Interviewer: The target is bifunctional precorrin-2 dehydrogenase/sirohydrochlorin ferrochelatase from Peptostreptococcus porci, possibly just one domain of it.

Target sequence: MFFPMMIDIEQMKVLIVGGGKIAYRKYNNVAMYANNITIVAKSFNESFLKEEFLKDNTDVKLLEKGFELSDLDGYDMVYAATDDRALNMAISEHCHSKKILVNSVDNHENSSFINMG

Starting nanobody, numbered sequentially like the target: QVQLVESGGGLVQTGDSLRLSCAASGRTISDYIMGWFRQAPGKERELVAAIGQSGSSTYYADFAKGRFTISRDNAKNMLYLRMSSLKPEDTAVYYCAAIDSSLDYISRRRPIYWGQGTQVTVSS

Predicted complex (target, then binder):
Amino acid sequence: MFFPMMIDIEQMKVLIVGGGKIAYRKYNNVAMYANNITIVAKSFNESFLKEEFLKDNTDVKLLEKGFELSDLDGYDMVYAATDDRALNMAISEHCHSKKILVNSVDNHENSSFINMG
Amino acid sequence: QVQLVESGGGLVQTGDSLRLSCAASGRTISDYIMGWFRQAPGKERELVAAIGQSGSSTYYADFAKGRFTISRDNAKNMLYLRMSSLKPEDTAVYYCAAIDSSLDYISRRRPIYWGQGTQVTVSS
């Protein structure tokens, strides 16, 4: 059962897994609140590589690589925001086992937190 | 610190093709988003194309779409720009850039490392 709260994420290490339009929206939502954001994806939507994004979003780390579950270790908060439902589930299961906060963008059952809007 | 040296510029005619190369040393380019920028006299430096660390994702400015191709060879530590259907408007100094994707927590700025540039001149 989700309990409503306000949490200060400014100093948290946030990871977004995915490089598509959903990941882009999640980044823009969380960027107002967090100072330590990494985005990892096999490939990035061109919105992440535009001059405007790269110049304006100087405090985000963009990693284009193959994702491994060990990439999740050491983060406080994770968004599983890929278009691969099985990968999103595997990310969520790993995060639960490690007590890492996880939002699976396509399934609240796999999430330990949700954003209220 | 990564060091970048461009080559392959020169004088060509409208409609010609040209391939720019960028040799990197000091660090592997596999850690960087790479880009080609250009600067015409009296204009601001502008992004031509960018490519992600693995080469899977690319971006092209509108003027470059369909005419230019960015590519990278991480094993050889090289970045390339193949330019076709060149126009006089493409006349500029072309710069190779390594865009650090790491967060610099203290400065809160994304470092960009620049080459010295190579001149491309397209005659009528």

Designer: All structures and effects here come from computation, and none has been measured in an experiment.

Interviewer: The first mutant is R110K, in the nanobody's CDR3. Arg110 hydrogen-bonds to the target backbone at Leu54, Asn57 and Val60, and rests against Thr58. What does lysine do?

Designer: It is predicted to be harmless. Lysine keeps the bonds to Asn57 and Val60, loses the one to Leu54, and leans on Val60 instead of Thr58. A long, positive hydrogen-bond donor seems sufficient. With no gain, the starting design remains the template, the best so far on which each mutant is built.

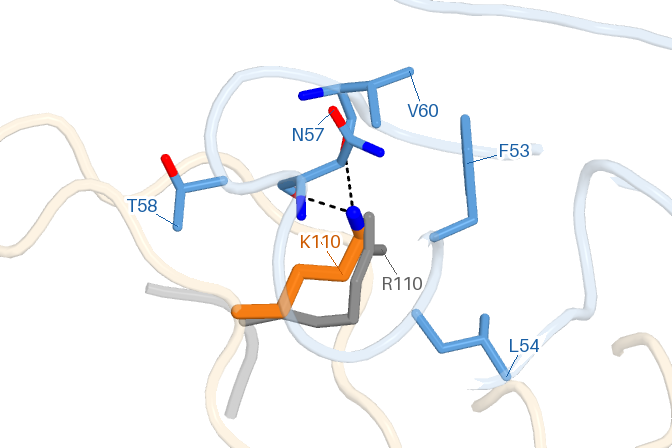
R110K near Leu54, Asn57, Thr58 and Val60, with the old side chain gray, the new one orange and target residues blue. The close-ups each come from a single predicted structure, whose polar contacts are dashed; the text goes by what most predictions agree on, which may be fewer bonds.

Interviewer: What about S57T, in CDR2? Ser57 lies against the target's Phe44 and hydrogen-bonds to its backbone and to Glu64.

Designer: Predicted binding is much weaker, and no reliable pose emerges. Threonine keeps the hydroxyl, but its extra methyl may not fit this closely bonded spot. Serine stays.

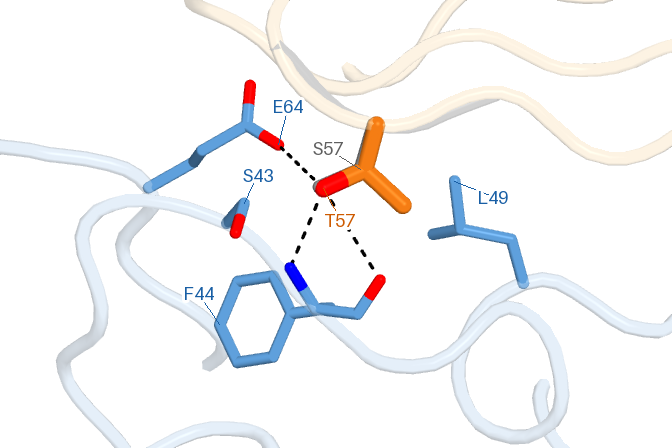
S57T with the target's Ser43, Phe44, Leu49 and Glu64.

Interviewer: S101V is in CDR3, where serine only grazes the target from Val60 to Leu63.

Designer: That is predicted to improve binding. Val101 sits against the target's Leu62, and their backbones form a hydrogen bond. Valine is hydrophobic and favors extended conformations, which probably suits this target strand. The gain comes even though the nanobody's Ile33 loses contact with Leu62, its Leu103 with Asp59, and its Gln53 a bond to the Glu64 backbone. This mutant becomes the template.

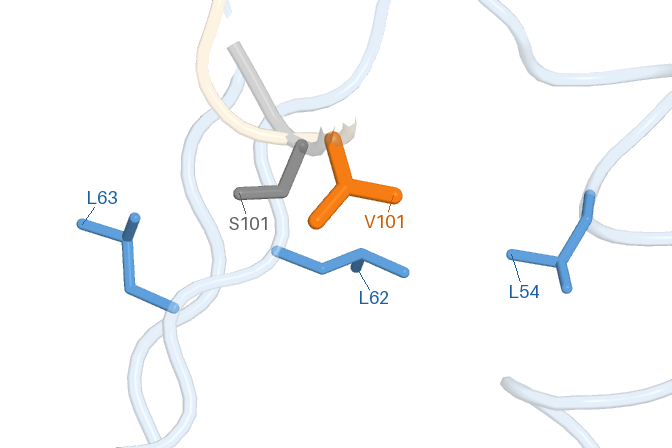
S101V beside the target's Leu54, Leu62 and Leu63.

Interviewer: And Q53R? This CDR2 glutamine bonds to the target's Leu62 backbone, and lies against Glu64, bonding to it through its own backbone.

Designer: It is far inferior by the score, with no trustworthy pose. Arginine might seem a natural partner for glutamate, but I suspect it cannot reproduce the shorter amide's fit against the strand.

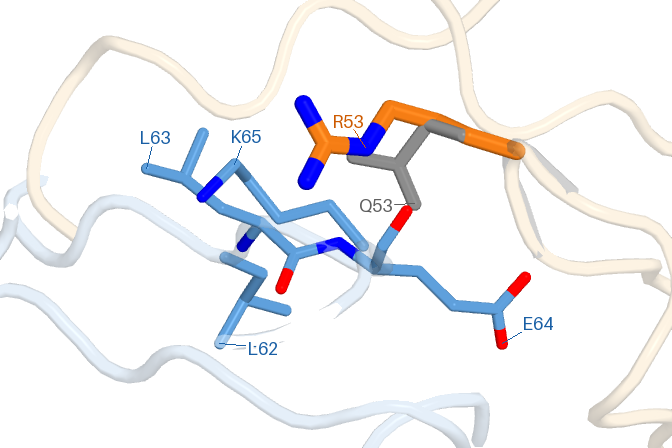
Q53R laid onto the earlier design's pose, near the target's Leu62, Leu63, Glu64 and Lys65.

Interviewer: Y59R changes a CDR2 tyrosine that rests on the target's Glu46, Leu49 and Lys50.

Designer: The mutation is predicted to impair binding severely, and the complex cannot be placed with confidence. The flat ring probably covers Leu49 and the neighboring side-chain stems in a way a flexible, charged residue cannot.

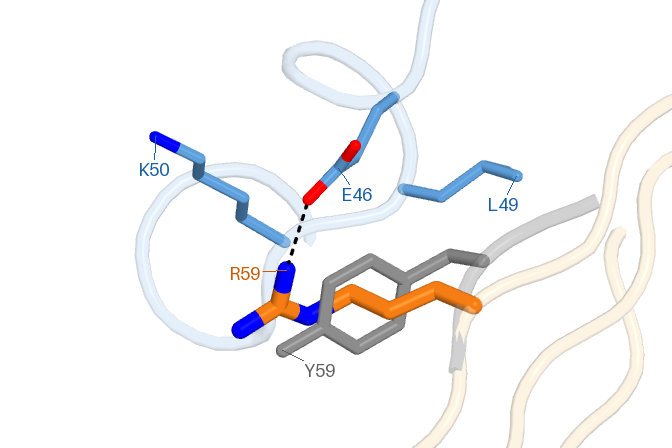
Y59R facing the target's Glu46, Leu49 and Lys50.

Interviewer: How does S57T fare on the template carrying Val101? Ser57 still bonds to the target's Phe44 and Glu64.

Designer: Again predicted binding is much weaker, without a dependable pose. The same result in both backgrounds suggests a local problem with the branched side chain.

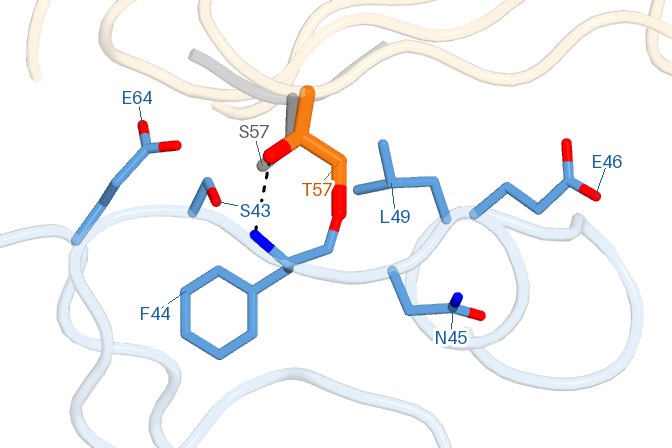
S57T amid the target's Ser43 to Glu46, Leu49 and Glu64.

Interviewer: R110I returns to the arginine that bonds to the target backbone at Leu54, Asn57 and Val60.

Designer: It is predicted to be very harmful, and no convincing pose is found. Isoleucine's side chain cannot donate hydrogen bonds. Since lysine is tolerated, the site probably needs reach and a positive donor for its backbone carbonyls.

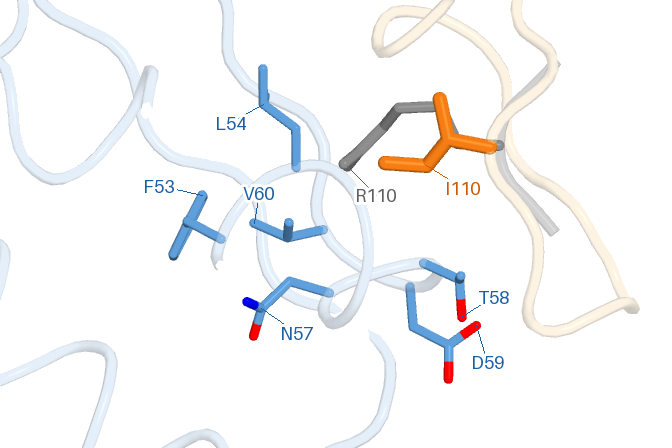
R110I near the target's Phe53, Leu54 and Asn57 to Val60.

Interviewer: What happens with I99L? Ile99, in CDR3, only brushes the target's Leu54.

Designer: It is predicted to diminish binding sharply. Leucine makes fuller contact with Leu54, but the nanobody's Phe37 loses contact with the target's Glu51, and its Ser56 loses a backbone bond to Glu64. The different branching may nudge the binder out of position.

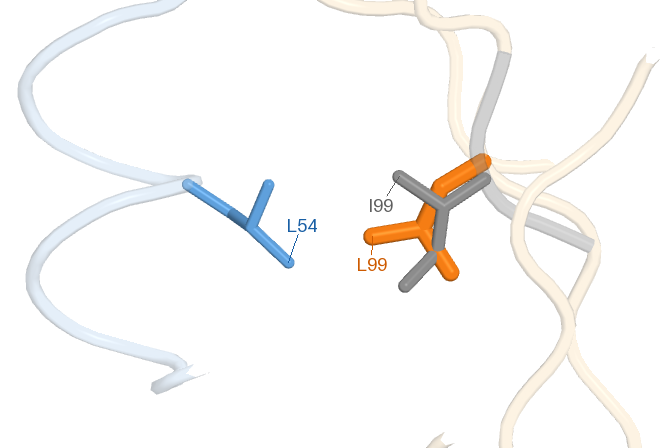
I99L next to the target's Leu54.

Interviewer: L103S alters a CDR3 leucine that now makes only glancing contact with the target's Lys61.

Designer: This one is superior by the score and becomes the template, with Val101 retained. Serine also just skims Lys61, and the contact between the nanobody's Phe37 and the target's Glu51 disappears, so the contacts don't explain the gain. Perhaps a small polar residue suits a position with little to bury.

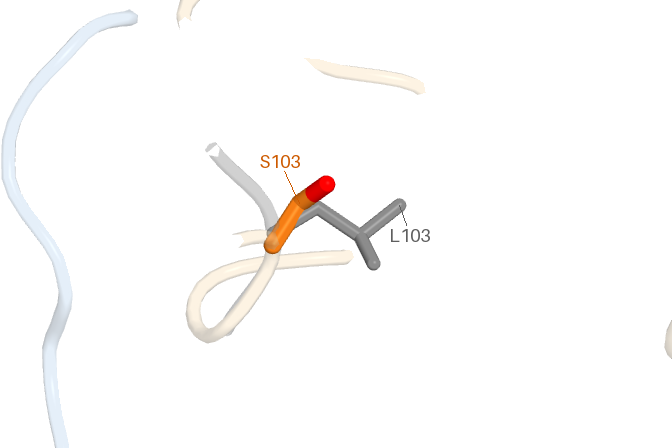
L103S, with no target residue close enough to be drawn.

Interviewer: G52L adds a side chain in CDR2, where glycine scarcely reaches the target's Leu49 and Glu64.

Designer: Predicted binding is far weaker. Leucine presses against the target's Phe44, Leu49 and Glu64, and the nanobody's Ile33, Leu47 and Ala50 gain hydrophobic contacts. However, its Gln53 and Ser54 no longer lie against Glu64, and Gln53 loses its backbone bond there. The bulk probably pries the loop away from that glutamate, at a cost the extra packing cannot repay.

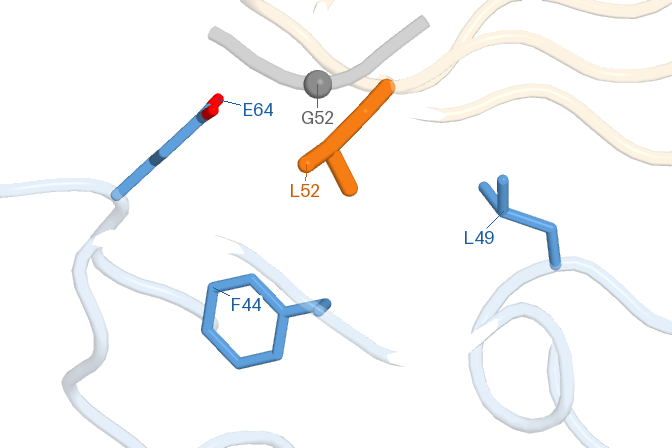
G52L among the target's Phe44, Leu49 and Glu64.

Interviewer: What about D104E? Asp104, in CDR3, lies against the target's Lys61 and forms a salt bridge with it.

Designer: Predicted binding is about the same. Glutamate preserves both interactions, presumably because the flexible lysine accommodates the extra length. The template keeps aspartate.

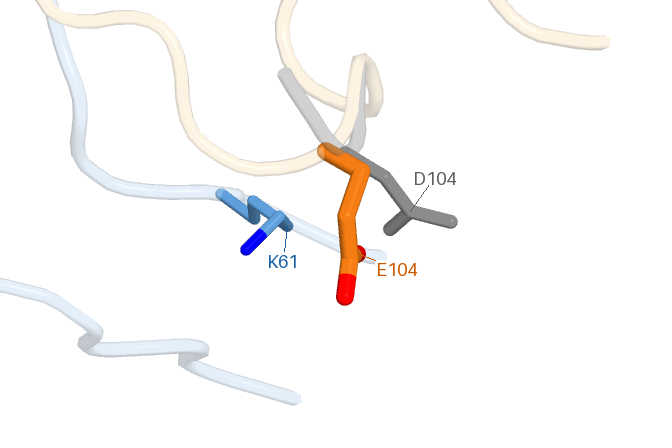
D104E opposite the target's Lys61.

Interviewer: A50L enlarges a CDR2 alanine that is just within reach of the target's Leu49.

Designer: It is predicted to impair binding greatly. Leucine makes only marginal contact with the target's Leu49 and Leu54, while Leu47 in the nanobody framework loses its backbone bond to Glu51. The larger residue may disturb how the surfaces meet.

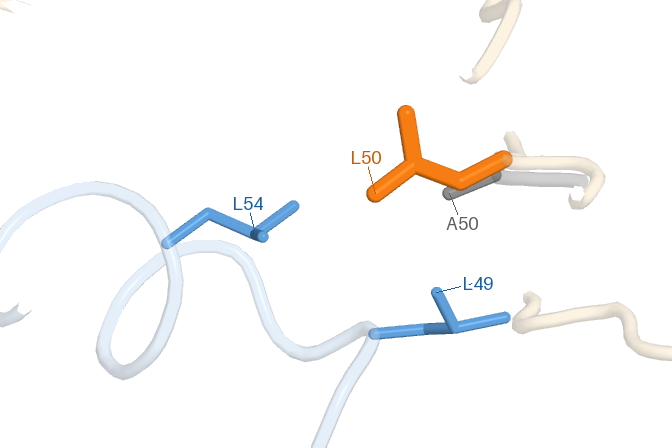
A50L near the target's Leu49 and Leu54.

Interviewer: And S107R, where a CDR3 serine lightly touches the target's Asp59?

Designer: It is essentially neutral by the score, so serine stays. Arginine adds a salt bridge with Asp59 and a hydrogen bond to the target's Asn35. Those may only offset the cost of immobilizing a long side chain and displacing its water.

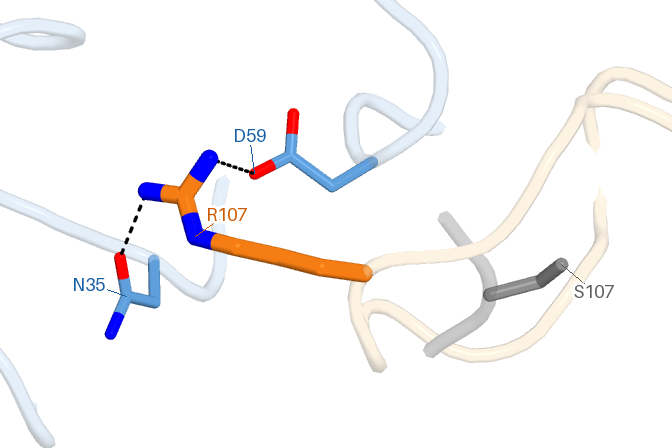
S107R with the target's Asn35 and Asp59.

Interviewer: Q53W puts an aromatic residue in place of the glutamine that bonds to the target's Leu62 and Glu64.

Designer: Predicted binding is much weaker, and the pose is too uncertain to interpret. Both arginine and tryptophan are larger than glutamine, so limited room or the loss of its amide could explain both results.

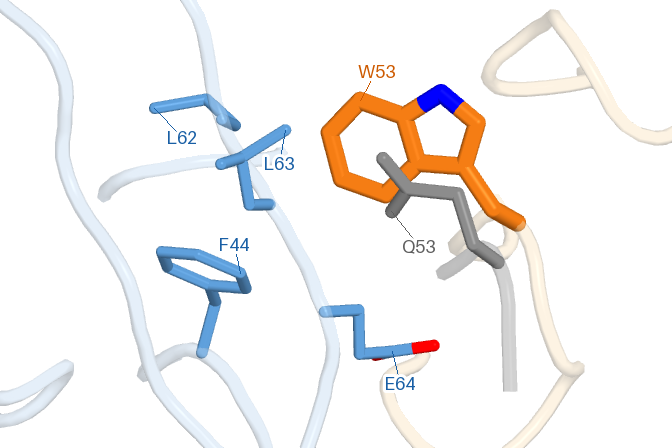
Q53W beside the target's Phe44, Leu62, Leu63 and Glu64.

Interviewer: S56N is also in CDR2. Ser56 touches the target's Ser43 and bonds to Glu64 through its own backbone.

Designer: It is predicted to be harmless, with no real benefit. Asparagine stays against Ser43 and trades the Glu64 bond for one to the target's Lys42 backbone, apparently an even exchange. The template is unchanged.

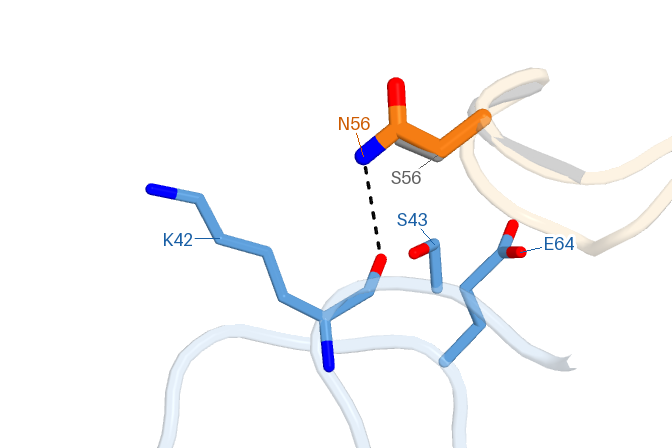
S56N near the target's Lys42, Ser43 and Glu64.

Interviewer: What does Y59K do to the tyrosine's patch on the target's Glu46, Leu49 and Lys50?

Designer: It is predicted to diminish binding heavily, leaving no credible pose. As with arginine, a possible charge pair with Glu46 seems no substitute for the ring, and the target's Lys50 may repel either replacement.

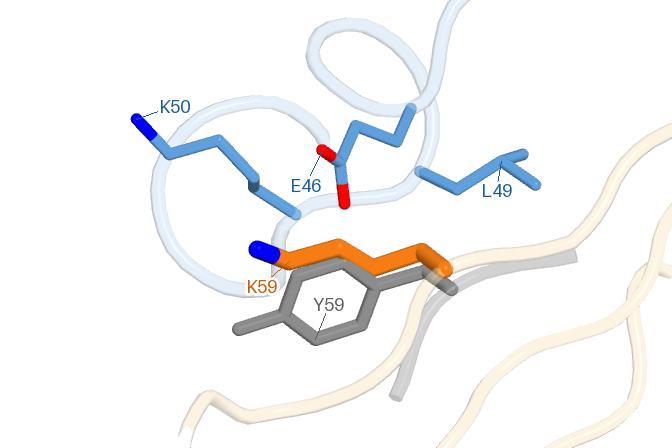
Y59K facing the target's Glu46, Leu49 and Lys50.

Interviewer: R109H changes a CDR3 arginine that has only faint contact with the target's Thr58.

Designer: It is far inferior by the score. Histidine makes the same faint contact, so the interface offers no explanation. Arginine might support the loop's shape or supply useful charge, but that is conjecture.

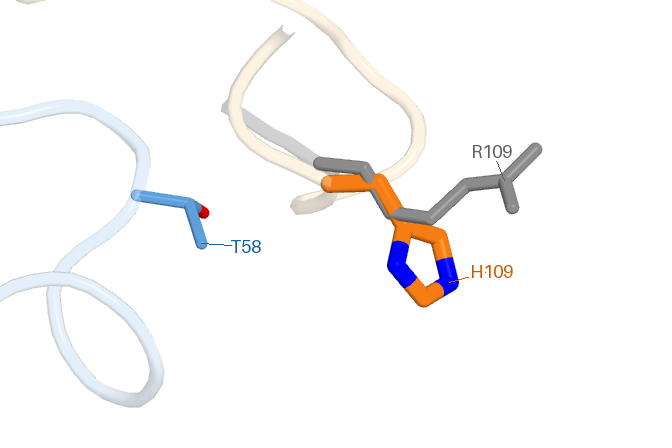
R109H next to the target's Thr58.

Interviewer: D104Q puts a neutral amide in place of the aspartate paired with the target's Lys61.

Designer: Predicted binding is weaker. Glutamine leaves Lys61, bonds to the target's Asn35 backbone and rests on Asp59, while the nanobody's Tyr105 gains backbone bonds with Thr58. Since the similarly sized glutamate is tolerated, the lost negative charge is the likely cause. Aspartate stays.

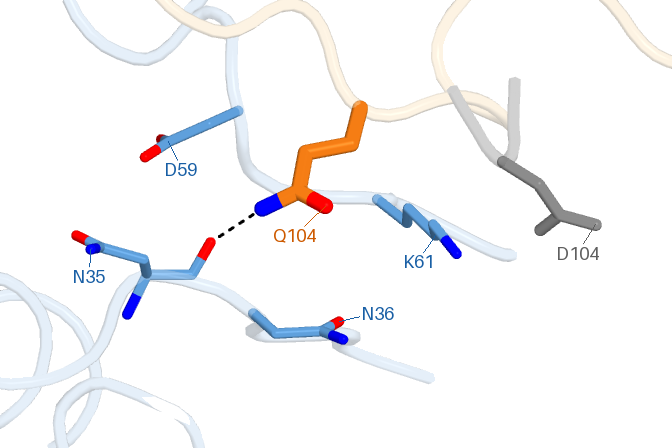
D104Q with the old binder laid onto the new pose, near the target's Asn35, Asn36, Asp59 and Lys61.

Interviewer: Which design comes out best overall?

Designer: The one carrying S101V+L103S. It is far superior to the start by the score, and its interface is predicted with confidence.

Final sequence: QVQLVESGGGLVQTGDSLRLSCAASGRTISDYIMGWFRQAPGKERELVAAIGQSGSSTYYADFAKGRFTISRDNAKNMLYLRMSSLKPEDTAVYYCAAIDVSSDYISRRRPIYWGQGTQVTVSS

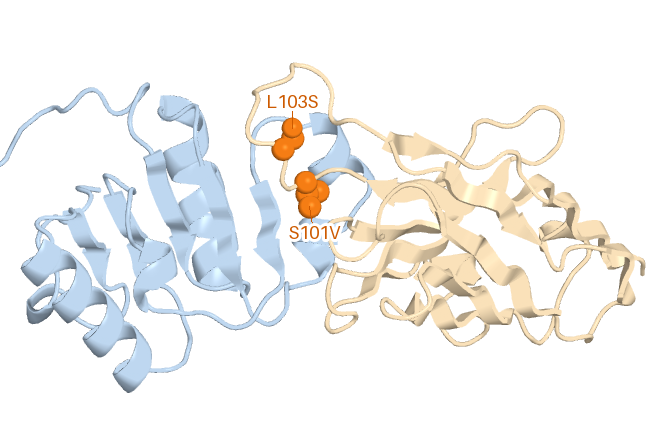
The whole final complex, with the target pale blue, the binder pale orange and the side chains that differ from the start as orange spheres.

Interviewer: So what does this target want from a binder?

Designer: The predictions favor a compact CDR2 that surrounds the target's Glu64 with hydrogen bonds from binder residues 53 to 57. Within that loop they prefer glutamine at 53 and serine at 57, and accept serine or asparagine at 56. Nearby, binder positions 50 and 52 do best small, and Tyr59 supplies a ring for the target's helical patch around Leu49. The framework's Leu47 adds a backbone bond to the target's Glu51.

In CDR3, they favor valine at 101 against the target's Leu62, serine over leucine at 103, either acidic residue at 104 for the target's Lys61, and arginine or lysine at 110 for the backbone around the target's Asn57 and Val60. The binder's Ile99 and Arg109 are worth keeping despite their light contacts.

They disfavor added bulk at binder positions 50, 52, 53 and 57, a positive side chain replacing Tyr59, and loss of charge at 104 or 110. New contacts alone are a poor guide, especially when they come at the expense of the hydrogen bonds to Glu64.